# Mutating an antibody Fv against a phosphopantetheine-binding protein

The target is a phosphopantetheine-binding protein from Corynebacterium.

Target sequence: MTAQRDRVAEFVCEILYIDDEDLIDGDDTDLREFGLDSVRFMMLLDALELTGEEGVVQRIFAVPTIRTLVEETCRR

Starting Fv, numbered sequentially along each chain: VH: EVQLQQSGAELVKPGASVKLSCKASGYTFTKFGIHWVKQRPGRGLEWIGRIRSRTGITKYNLKFKSKATLTVDKPSSTAYMQLSSLTSEDSAVYYCARRGKGRDSTLGYWGQGTTLTVSS VL: QAVVTQESALTTSPGETVTLTCRSSTGAVTTLHFANWVQEKPRHLFTGLIGGTSNRNPGVPARFSGSLIGNKAALTITGAQTEDEAIYFCALVIDFDEVFGGGTKLTVL

Predicted starting complex, target first:
């Protein structure tokens, strides 16, 4: 989980162009605070290999956090 | 006060390797990644790569992927760059740098630079 | 390999407005390139000025502004001062790499 969490966080930080200091609520940080538009959202899903997963997009969109992304990568 | 203190000048022979250091102080080391930049006279700046201080996860400029290896030592708050198979093209000043706080910051804190001379 | 191009040199006078540009070989510069500007003064004194196209770093004088003009990133100095004589580098994020331009030497006479 720690290694998977760190991988997810790295994609998030790279795509949103942020650093660990910007994650003020850790894994529960609301990624919409950092300009998570539809383009960047789809880039993130593609990087995590989640784009073909039914229902995944809606669940992540409801709670767009590192925690949710990690949970979805672990379910598949 | 944020400081990045780099190791001293190096004079090395072609084919050798060298390991440059960048000691950070004045902030929580694991909260910011370290970037490495090459400067040759008249050639501007080249981004080598960066390393996340907390995780050790790296990203390299493809040009430098087989040349540079970035590491960190969290207990000493020190980042390292090893350069391998040195040639005269590797003679340059090398900087470590850290971004400023906040989204959309630029490289706001720079080390003093380490001069590397590769000479036969 | 993407190339970022800047003017090699510009000359201005105290009080004048000068604009430096930053162009990408891959196409138009957008906010997704996170254009940023760094100033180099003698003895390797580097100062980050602008990040994310237009966001001025704390402590940077208000005369420095960043924008997108046409297909390029731009750094504008409104009311240049003699202390602004320096080399200015832009960098763009292209395929998640930082790509620096060659730098613009600004002379203030």
């Amino acid at each position: 989980m720690t290694a998977q969490r760190d991988r997810v966080a790295e994609f998030v930080c790279e795509i949103l162009y942020i650093d660990d200091e910007d994650l003020i609520d850790g894994d529960d940080t609301d990624l919409r605070e950092f300009g998570l538009d539809s383009v960047r959202f789809m880039m993130l899903l593609d990087a995590l290999e989640l784009t073909g997963e039914e229902g995944v997009v809606q669940r992540i969109f409801a709670v767009p956090t590192i925690r949710t992304l990690v949970e979805e990568t672990c379910r598949r | 006060e944020v400081q990045l203190q780099q190791s001293g000048a190096e004079l090395v022979k072609p084919g050798a390797s060298v390991k440059l250091s960048c000691k950070a102080s004045g902030y929580t080391f694991t909260k910011f990644g370290i970037h490495w930049v090459k400067q040759r006279p008249g050639r501007g700046l080249e981004w080598i790569g960066r390393i996340r201080s907390r995780t050790g996860i790296t990203k390299y400029n493809l040009k430098f992927k087989s040349k540079a290896t970035l590491t960190v030592d969290k207990p000493s708050s020190t980042a390292y760059m090893q350069l391998s198979s040195l040639t005269s093209e590797d003679s340059a000043v090398y900087y470590c740098a850290r971004r400023g706080k906040g989204r959309d910051s630029t490289l706001g804190y720079w080390g003093q630079g380490t001069t590397l001379t590769v000479s036969s | 390999q993407a190339v970022v191009t800047q003017e090699s040199a510009l000359t201005t006078s105290p009080g004048e407005t000068v604009t430096l540009t930053c162009r990408s070989s891959t196409g138009a510069v957008t906010t997704l390139h996170f254009a940023n500007w760094v100033q180099e003064k003698p003895r390797h004194l580097f100062t980050g000025l602008i990040g994310g196209t237009s966001n001025r770093n704390p402590g940077v004088p208000a005369r420095f502004s960043g924008s997108l003009i046409g297909n390029k990133a731009a750094l504008t100095i409104t009311g240049a001062q003699t202390e602004d004589e320096a080399i200015y580098f832009c960098a763009l994020v292209i395929d998640f790499d930082e790509v620096f331009g060659g730098g613009t030497k600004l002379t203030v006479l």

All structures and binding effects described here are predicted by computation, and none is measured in a laboratory.

## 1. VH Lys31His

VH Lys31His ranks about the same as the starting design, which remains the template. In CDR-H1, histidine keeps lysine's packing and backbone hydrogen bond with target Glu21, and adds hydrogen bonds to that residue and the target Asp20 backbone. Meanwhile VH Arg103 loses contacts with target Ile18 and Phe34, possibly offsetting the gain.

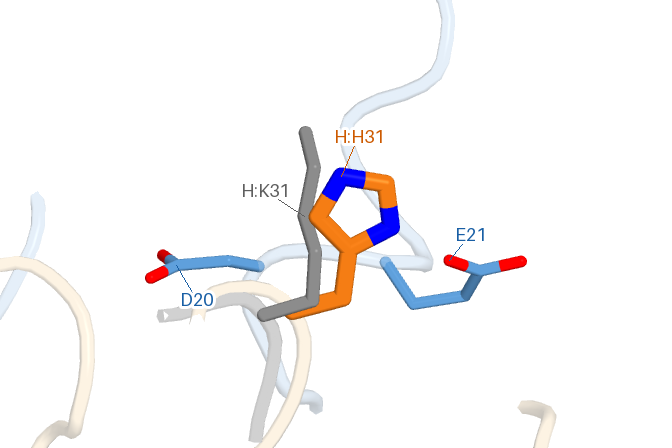
VH Lys31His beside target Asp20 and Glu21, with the old side chain gray, the new one orange and target residues blue. Here and below, any dashes link polar atoms that lie close in one sampled model; some don't hold up in repeat predictions, and the text doesn't count them.

## 2. VH Thr30His, VL Phe96Ala and Glu98Tyr

Combining VH Thr30His with VL Phe96Ala and Glu98Tyr has a neutral predicted effect, so the template stays. VH position 30 only grazes target Asp20 either way. In CDR-L3, alanine gives up packing against target Glu14, Ile15 and Met43, while tyrosine preserves the hydrogen bond to target Tyr17. A new salt bridge from VH Arg52 to target Glu14 may compensate.

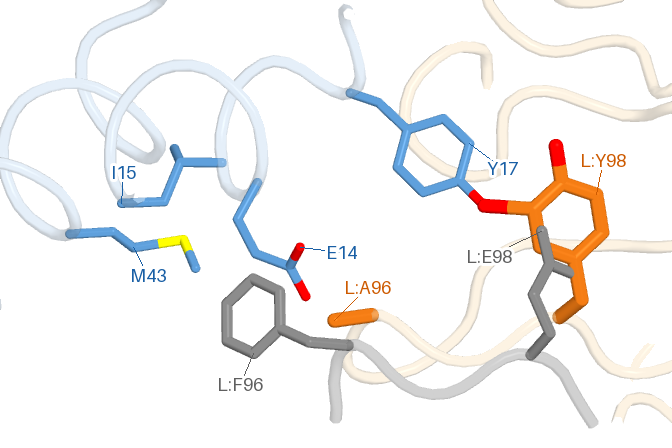
VL Phe96Ala and Glu98Tyr with target Glu14, Ile15, Tyr17 and Met43.

## 3. VH Arg99Asn, VL Phe96Glu

The variant with VH Arg99Asn and VL Phe96Glu ranks far worse and cannot be placed reliably on the target. In the template, Arg99 of CDR-H3 lies against target Tyr17 and hydrogen-bonds to its backbone. Asparagine may be too short for this, and glutamate may be repelled by target Glu14.

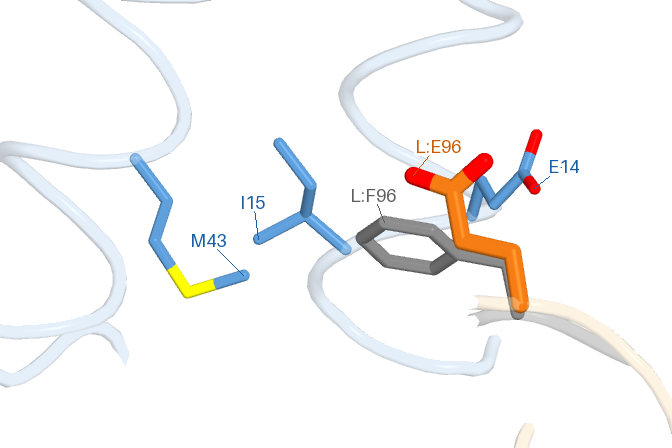
VL Phe96Glu laid onto the template's pose, near target Glu14, Ile15 and Met43.

## 4. VH Arg52Lys, Arg103Met and Asp104Tyr

Together, VH Arg52Lys, Arg103Met and Asp104Tyr underperform in silico. The template's VH Arg52 forms salt bridges with target Glu10 and Asp19, VH Arg103 rests on target Ile18 and Phe34, and VH Asp104 has no steady partner. Losing either arginine could matter, but the new pose is too uncertain to tell.

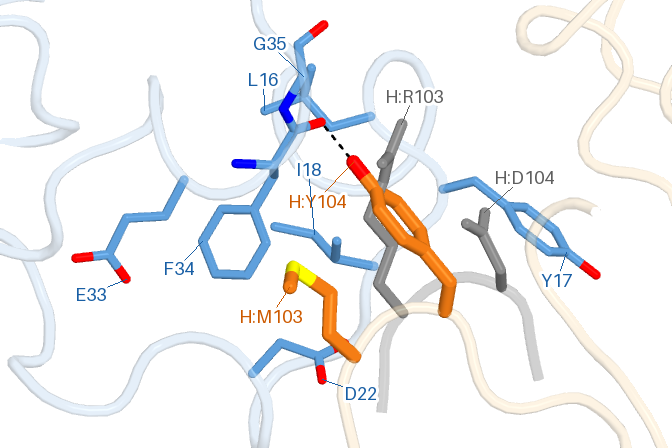
VH Arg103Met and Asp104Tyr near target Tyr17, Ile18, Asp22 and Phe34.

## 5. VH Lys31His, VL Asn57Asp

Pairing VH Lys31His with VL Asn57Asp is predicted to stabilize the complex, and this variant becomes the template. Histidine repeats its bonds to target Asp20 and Glu21, and VH Arg103 gains packing against target Tyr17. Since histidine alone is neutral, VL Asp57 appears to contribute. The contacts do not explain how, as this CDR-L2 position has no steady target partner before or after.

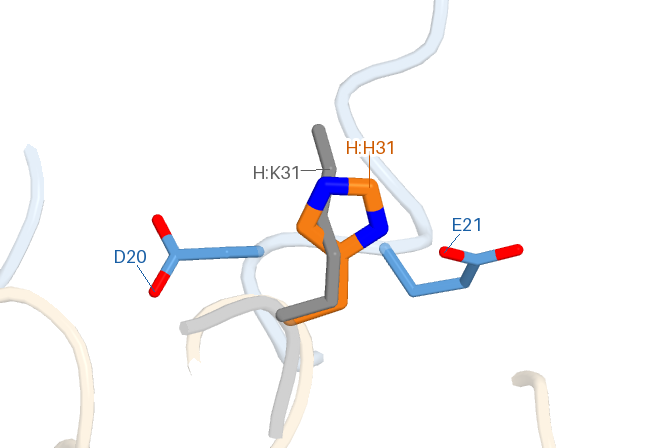
VH Lys31His with target Asp20 and Glu21.

## 6. VL Phe34Arg and Phe96Glu

For VL Phe34Arg with Phe96Glu, the predicted effect is strongly negative. No dependable pose emerges. The template's VL Phe34, in CDR-L1, leans on target Tyr17, and VL Phe96 covers target Glu14, Ile15 and Met43. Replacing both rings with charges probably suits this largely nonpolar surface poorly.

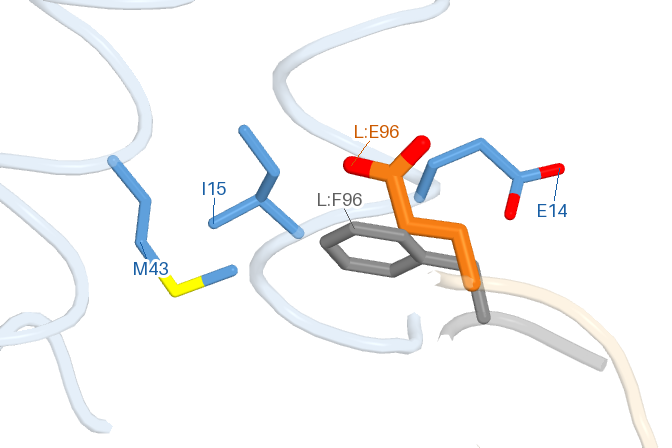
VL Phe96Glu with target Glu14, Ile15 and Met43.

## 7. VH Phe32His and Arg103Glu, VL Val93Ile

VH Phe32His and Arg103Glu with VL Val93Ile rank far worse. The new contacts are uncertain. In the template, VH Phe32 meets target Asp19 and Glu21, VL Val93 meets target Tyr17, and VH Arg103 hydrogen-bonds to the backbone of target Leu16 and Phe34. Glutamate cannot donate those bonds and brings negative charge toward an acidic target, though the other mutations may share the blame.

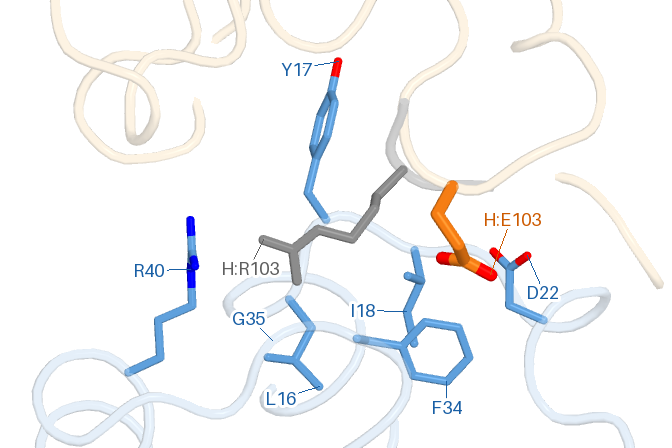
VH Arg103Glu laid onto the template's pose, near target Leu16, Tyr17, Ile18, Phe34 and Arg40.

## 8. VH His31Ala and Arg99Gly, VL Phe96Tyr

The combination of VH His31Ala, VH Arg99Gly and VL Phe96Tyr is predicted to destabilize the complex greatly. Its pose is unresolved. Alanine removes the ring that meets target Glu21, glycine removes the side chain lying on target Tyr17, and tyrosine adds a hydroxyl to the ring facing target Ile15 and Met43. Any of these could contribute.

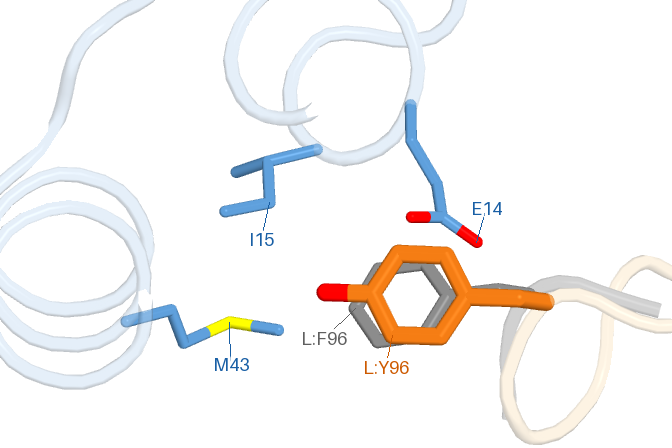
VL Phe96Tyr laid onto the template's pose, near target Glu14, Ile15 and Met43.

## 9. VH Arg103Pro

VH Arg103Pro outperforms the template by a wide margin in silico and is carried forward. Proline keeps the packing against target Tyr17, Ile18 and Phe34, while shedding arginine's hydrogen bonds to the target backbone and its close approach to target Arg40. The compact ring plausibly fits this hydrophobic patch, avoids that repulsion and may steady CDR-H3. The gain comes despite a lost salt bridge between VH Arg99 and target Asp19.

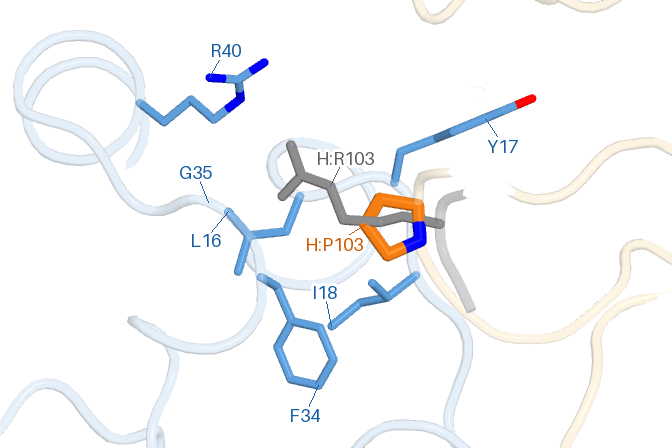
VH Arg103Pro with target Tyr17, Ile18, Phe34 and Arg40.

## 10. VH Arg52Tyr and Gly100Asp, VL Phe96Met

With VH Arg52Tyr, VH Gly100Asp and VL Phe96Met, the design ranks far worse. It has no trustworthy pose. Tyrosine in CDR-H2 cannot replace arginine's salt bridges to target Glu10 and Asp19, and aspartate puts a like charge where glycine brushes target Asp19. Poorer charge pairing is a likely cause, although methionine's effect cannot be separated.

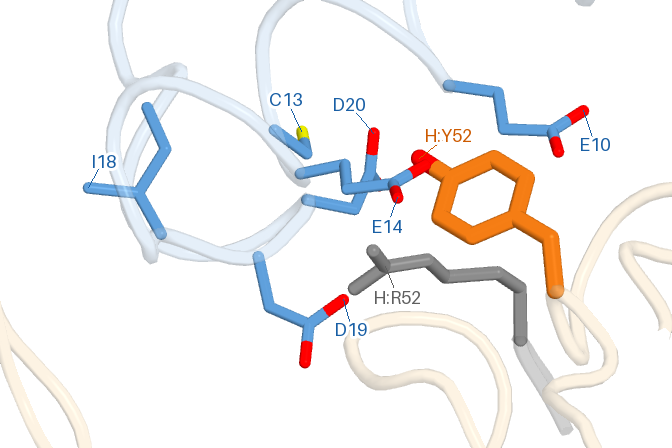
VH Arg52Tyr with target Glu10, Glu14, Ile18 and Asp19.

## 11. VH Pro103Gly

VH Pro103Gly has a large negative predicted effect. Where proline sits against target Tyr17, Ile18 and Phe34, glycine only skims target Leu16, Tyr17 and Ile18. VH His31 also loses its backbone bond to target Asp20. Position 103 seems to need a side chain for packing, and glycine may also loosen the loop.

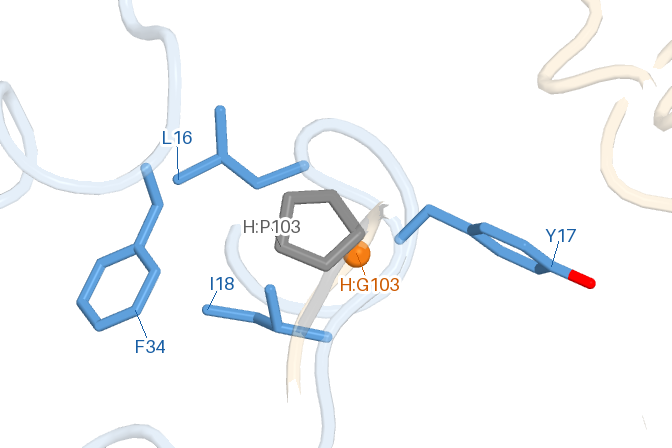
VH Pro103Gly with target Leu16, Tyr17, Ile18 and Phe34.

## 12. VH His31Lys and Phe32Tyr

The variant carrying VH His31Lys and Phe32Tyr underperforms in silico. Lysine retains the backbone bonds to target Asp20 and Glu21 but lacks histidine's additional hydrogen bond to the latter. Tyrosine covers target Asp19 and Glu21 as phenylalanine does. The missing bond may contribute, but neither mutation is isolated here.

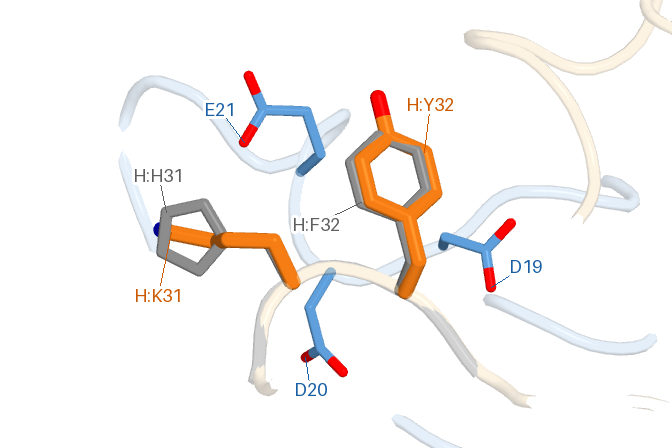
VH His31Lys and Phe32Tyr with target Asp19, Asp20 and Glu21.

## 13. VH Arg54Gly, VL Phe34Asn

VH Arg54Gly plus VL Phe34Asn is predicted to destabilize the complex severely. Glycine forfeits salt bridges to target Asp6 and Asp20, and VH Arg52 switches from target Asp19 to Asp20, nearing the like charge of target Arg5. Asparagine still touches target Tyr17 and adds a hydrogen bond to target Arg40. The disrupted CDR-H2 network therefore looks the likelier cause.

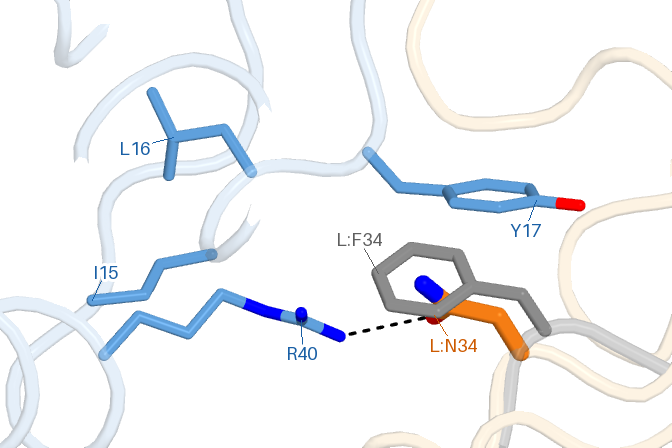
VL Phe34Asn with target Ile15, Leu16, Tyr17 and Arg40.

## 14. VH Gly33Ala and Arg99Lys, VL Asp97Val

For VH Gly33Ala and Arg99Lys with VL Asp97Val, the predicted effect is positive, and all three enter the template. Alanine keeps the backbone hydrogen bond to target Asp19, lysine engages target Tyr17 as arginine does, and VL position 97 still has no steady partner. Elsewhere, VH Lys59 gains a salt bridge to target Glu14 and VL Phe34 reaches target Leu16, while VH Arg52 and Pro103 lose contact with target Ile18 and Tyr17, respectively. The benefit may be indirect, and no single mutation can be credited.

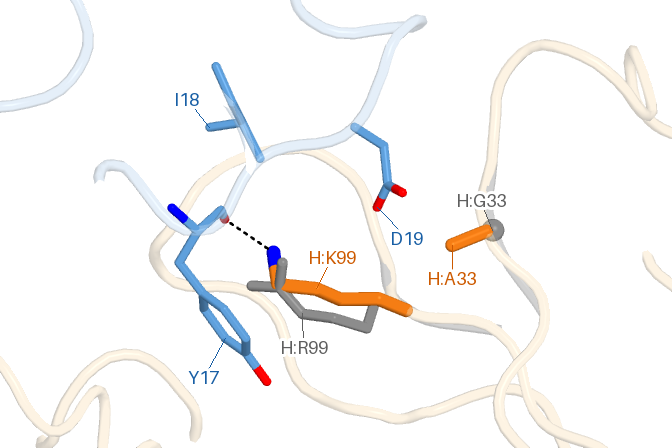
VH Arg99Lys and Gly33Ala with target Tyr17, Ile18 and Asp19.

## 15. VH Phe32Tyr and Pro103Lys, VL Phe96Leu

VH Phe32Tyr and Pro103Lys with VL Phe96Leu rank about level with the template, which is kept. Tyrosine preserves packing against target Asp19 and Glu21, and leucine holds target Glu14 and Ile15 but loses Met43. Lysine leaves target Ile18 yet still meets target Phe34, without arginine's close approach to target Arg40. This may be why a positive charge is tolerated here.

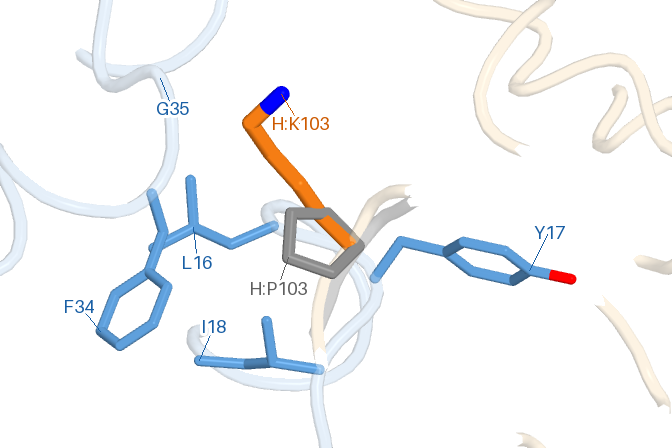
VH Pro103Lys with target Leu16, Tyr17, Ile18 and Phe34.

## 16. VH Phe32Val

VH Phe32Val performs about the same in silico and is not adopted. Valine still contacts target Asp19 and Glu21, suggesting that an aromatic ring is dispensable. Target Glu21 trades a hydrogen bond from VH His31 for a salt bridge with VH Arg98, and these changes may cancel.

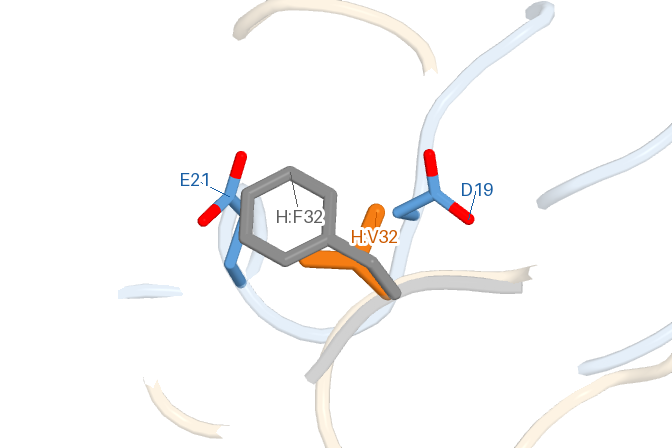
VH Phe32Val with target Asp19 and Glu21.

## The final design and what the target wants

The best design is variant 14, which ranks far better than the start. It carries VH Lys31His, Gly33Ala, Arg99Lys and Arg103Pro, with VL Asn57Asp and Asp97Val.

Final sequence: VH: EVQLQQSGAELVKPGASVKLSCKASGYTFTHFAIHWVKQRPGRGLEWIGRIRSRTGITKYNLKFKSKATLTVDKPSSTAYMQLSSLTSEDSAVYYCARKGKGPDSTLGYWGQGTTLTVSS VL: QAVVTQESALTTSPGETVTLTCRSSTGAVTTLHFANWVQEKPRHLFTGLIGGTSNRDPGVPARFSGSLIGNKAALTITGAQTEDEAIYFCALVIDFVEVFGGGTKLTVL

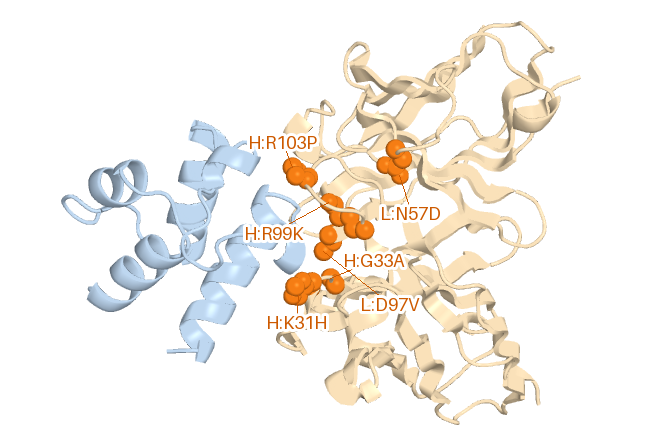
The final complex, with the target pale blue, the binder pale orange and side chains that differ from the start as orange spheres.

The predictions favor positive side chains facing the target's acidic residues: VH Arg50, Arg52, Arg54 and Lys59 together pair with target Asp6, Glu10, Glu14, Asp19 and Asp20. VH positions 31 to 33 hold target Asp19 to Glu21 through backbone hydrogen bonds and packing. Histidine suits position 31, phenylalanine or valine suits 32, and a small residue suits 33.

Around target Tyr17, they favor a long basic side chain at VH 99, nonpolar packing from VL Phe34 and Val93, and a hydrogen-bonding partner at VL 98. VH 103 should reach target Phe34 without crowding target Arg40 with positive charge, and proline there gives the clearest single predicted gain. VL 96 accepts smaller nonpolar residues in the combinations tried.

The predictions argue most directly against glycine at VH 103. With less certainty, because these mutations come in combinations, they also disfavor removing the CDR-H2 arginines, shortening VH 99, placing arginine at VL 34, and putting acidic residues at VH 100, VH 103 or VL 96.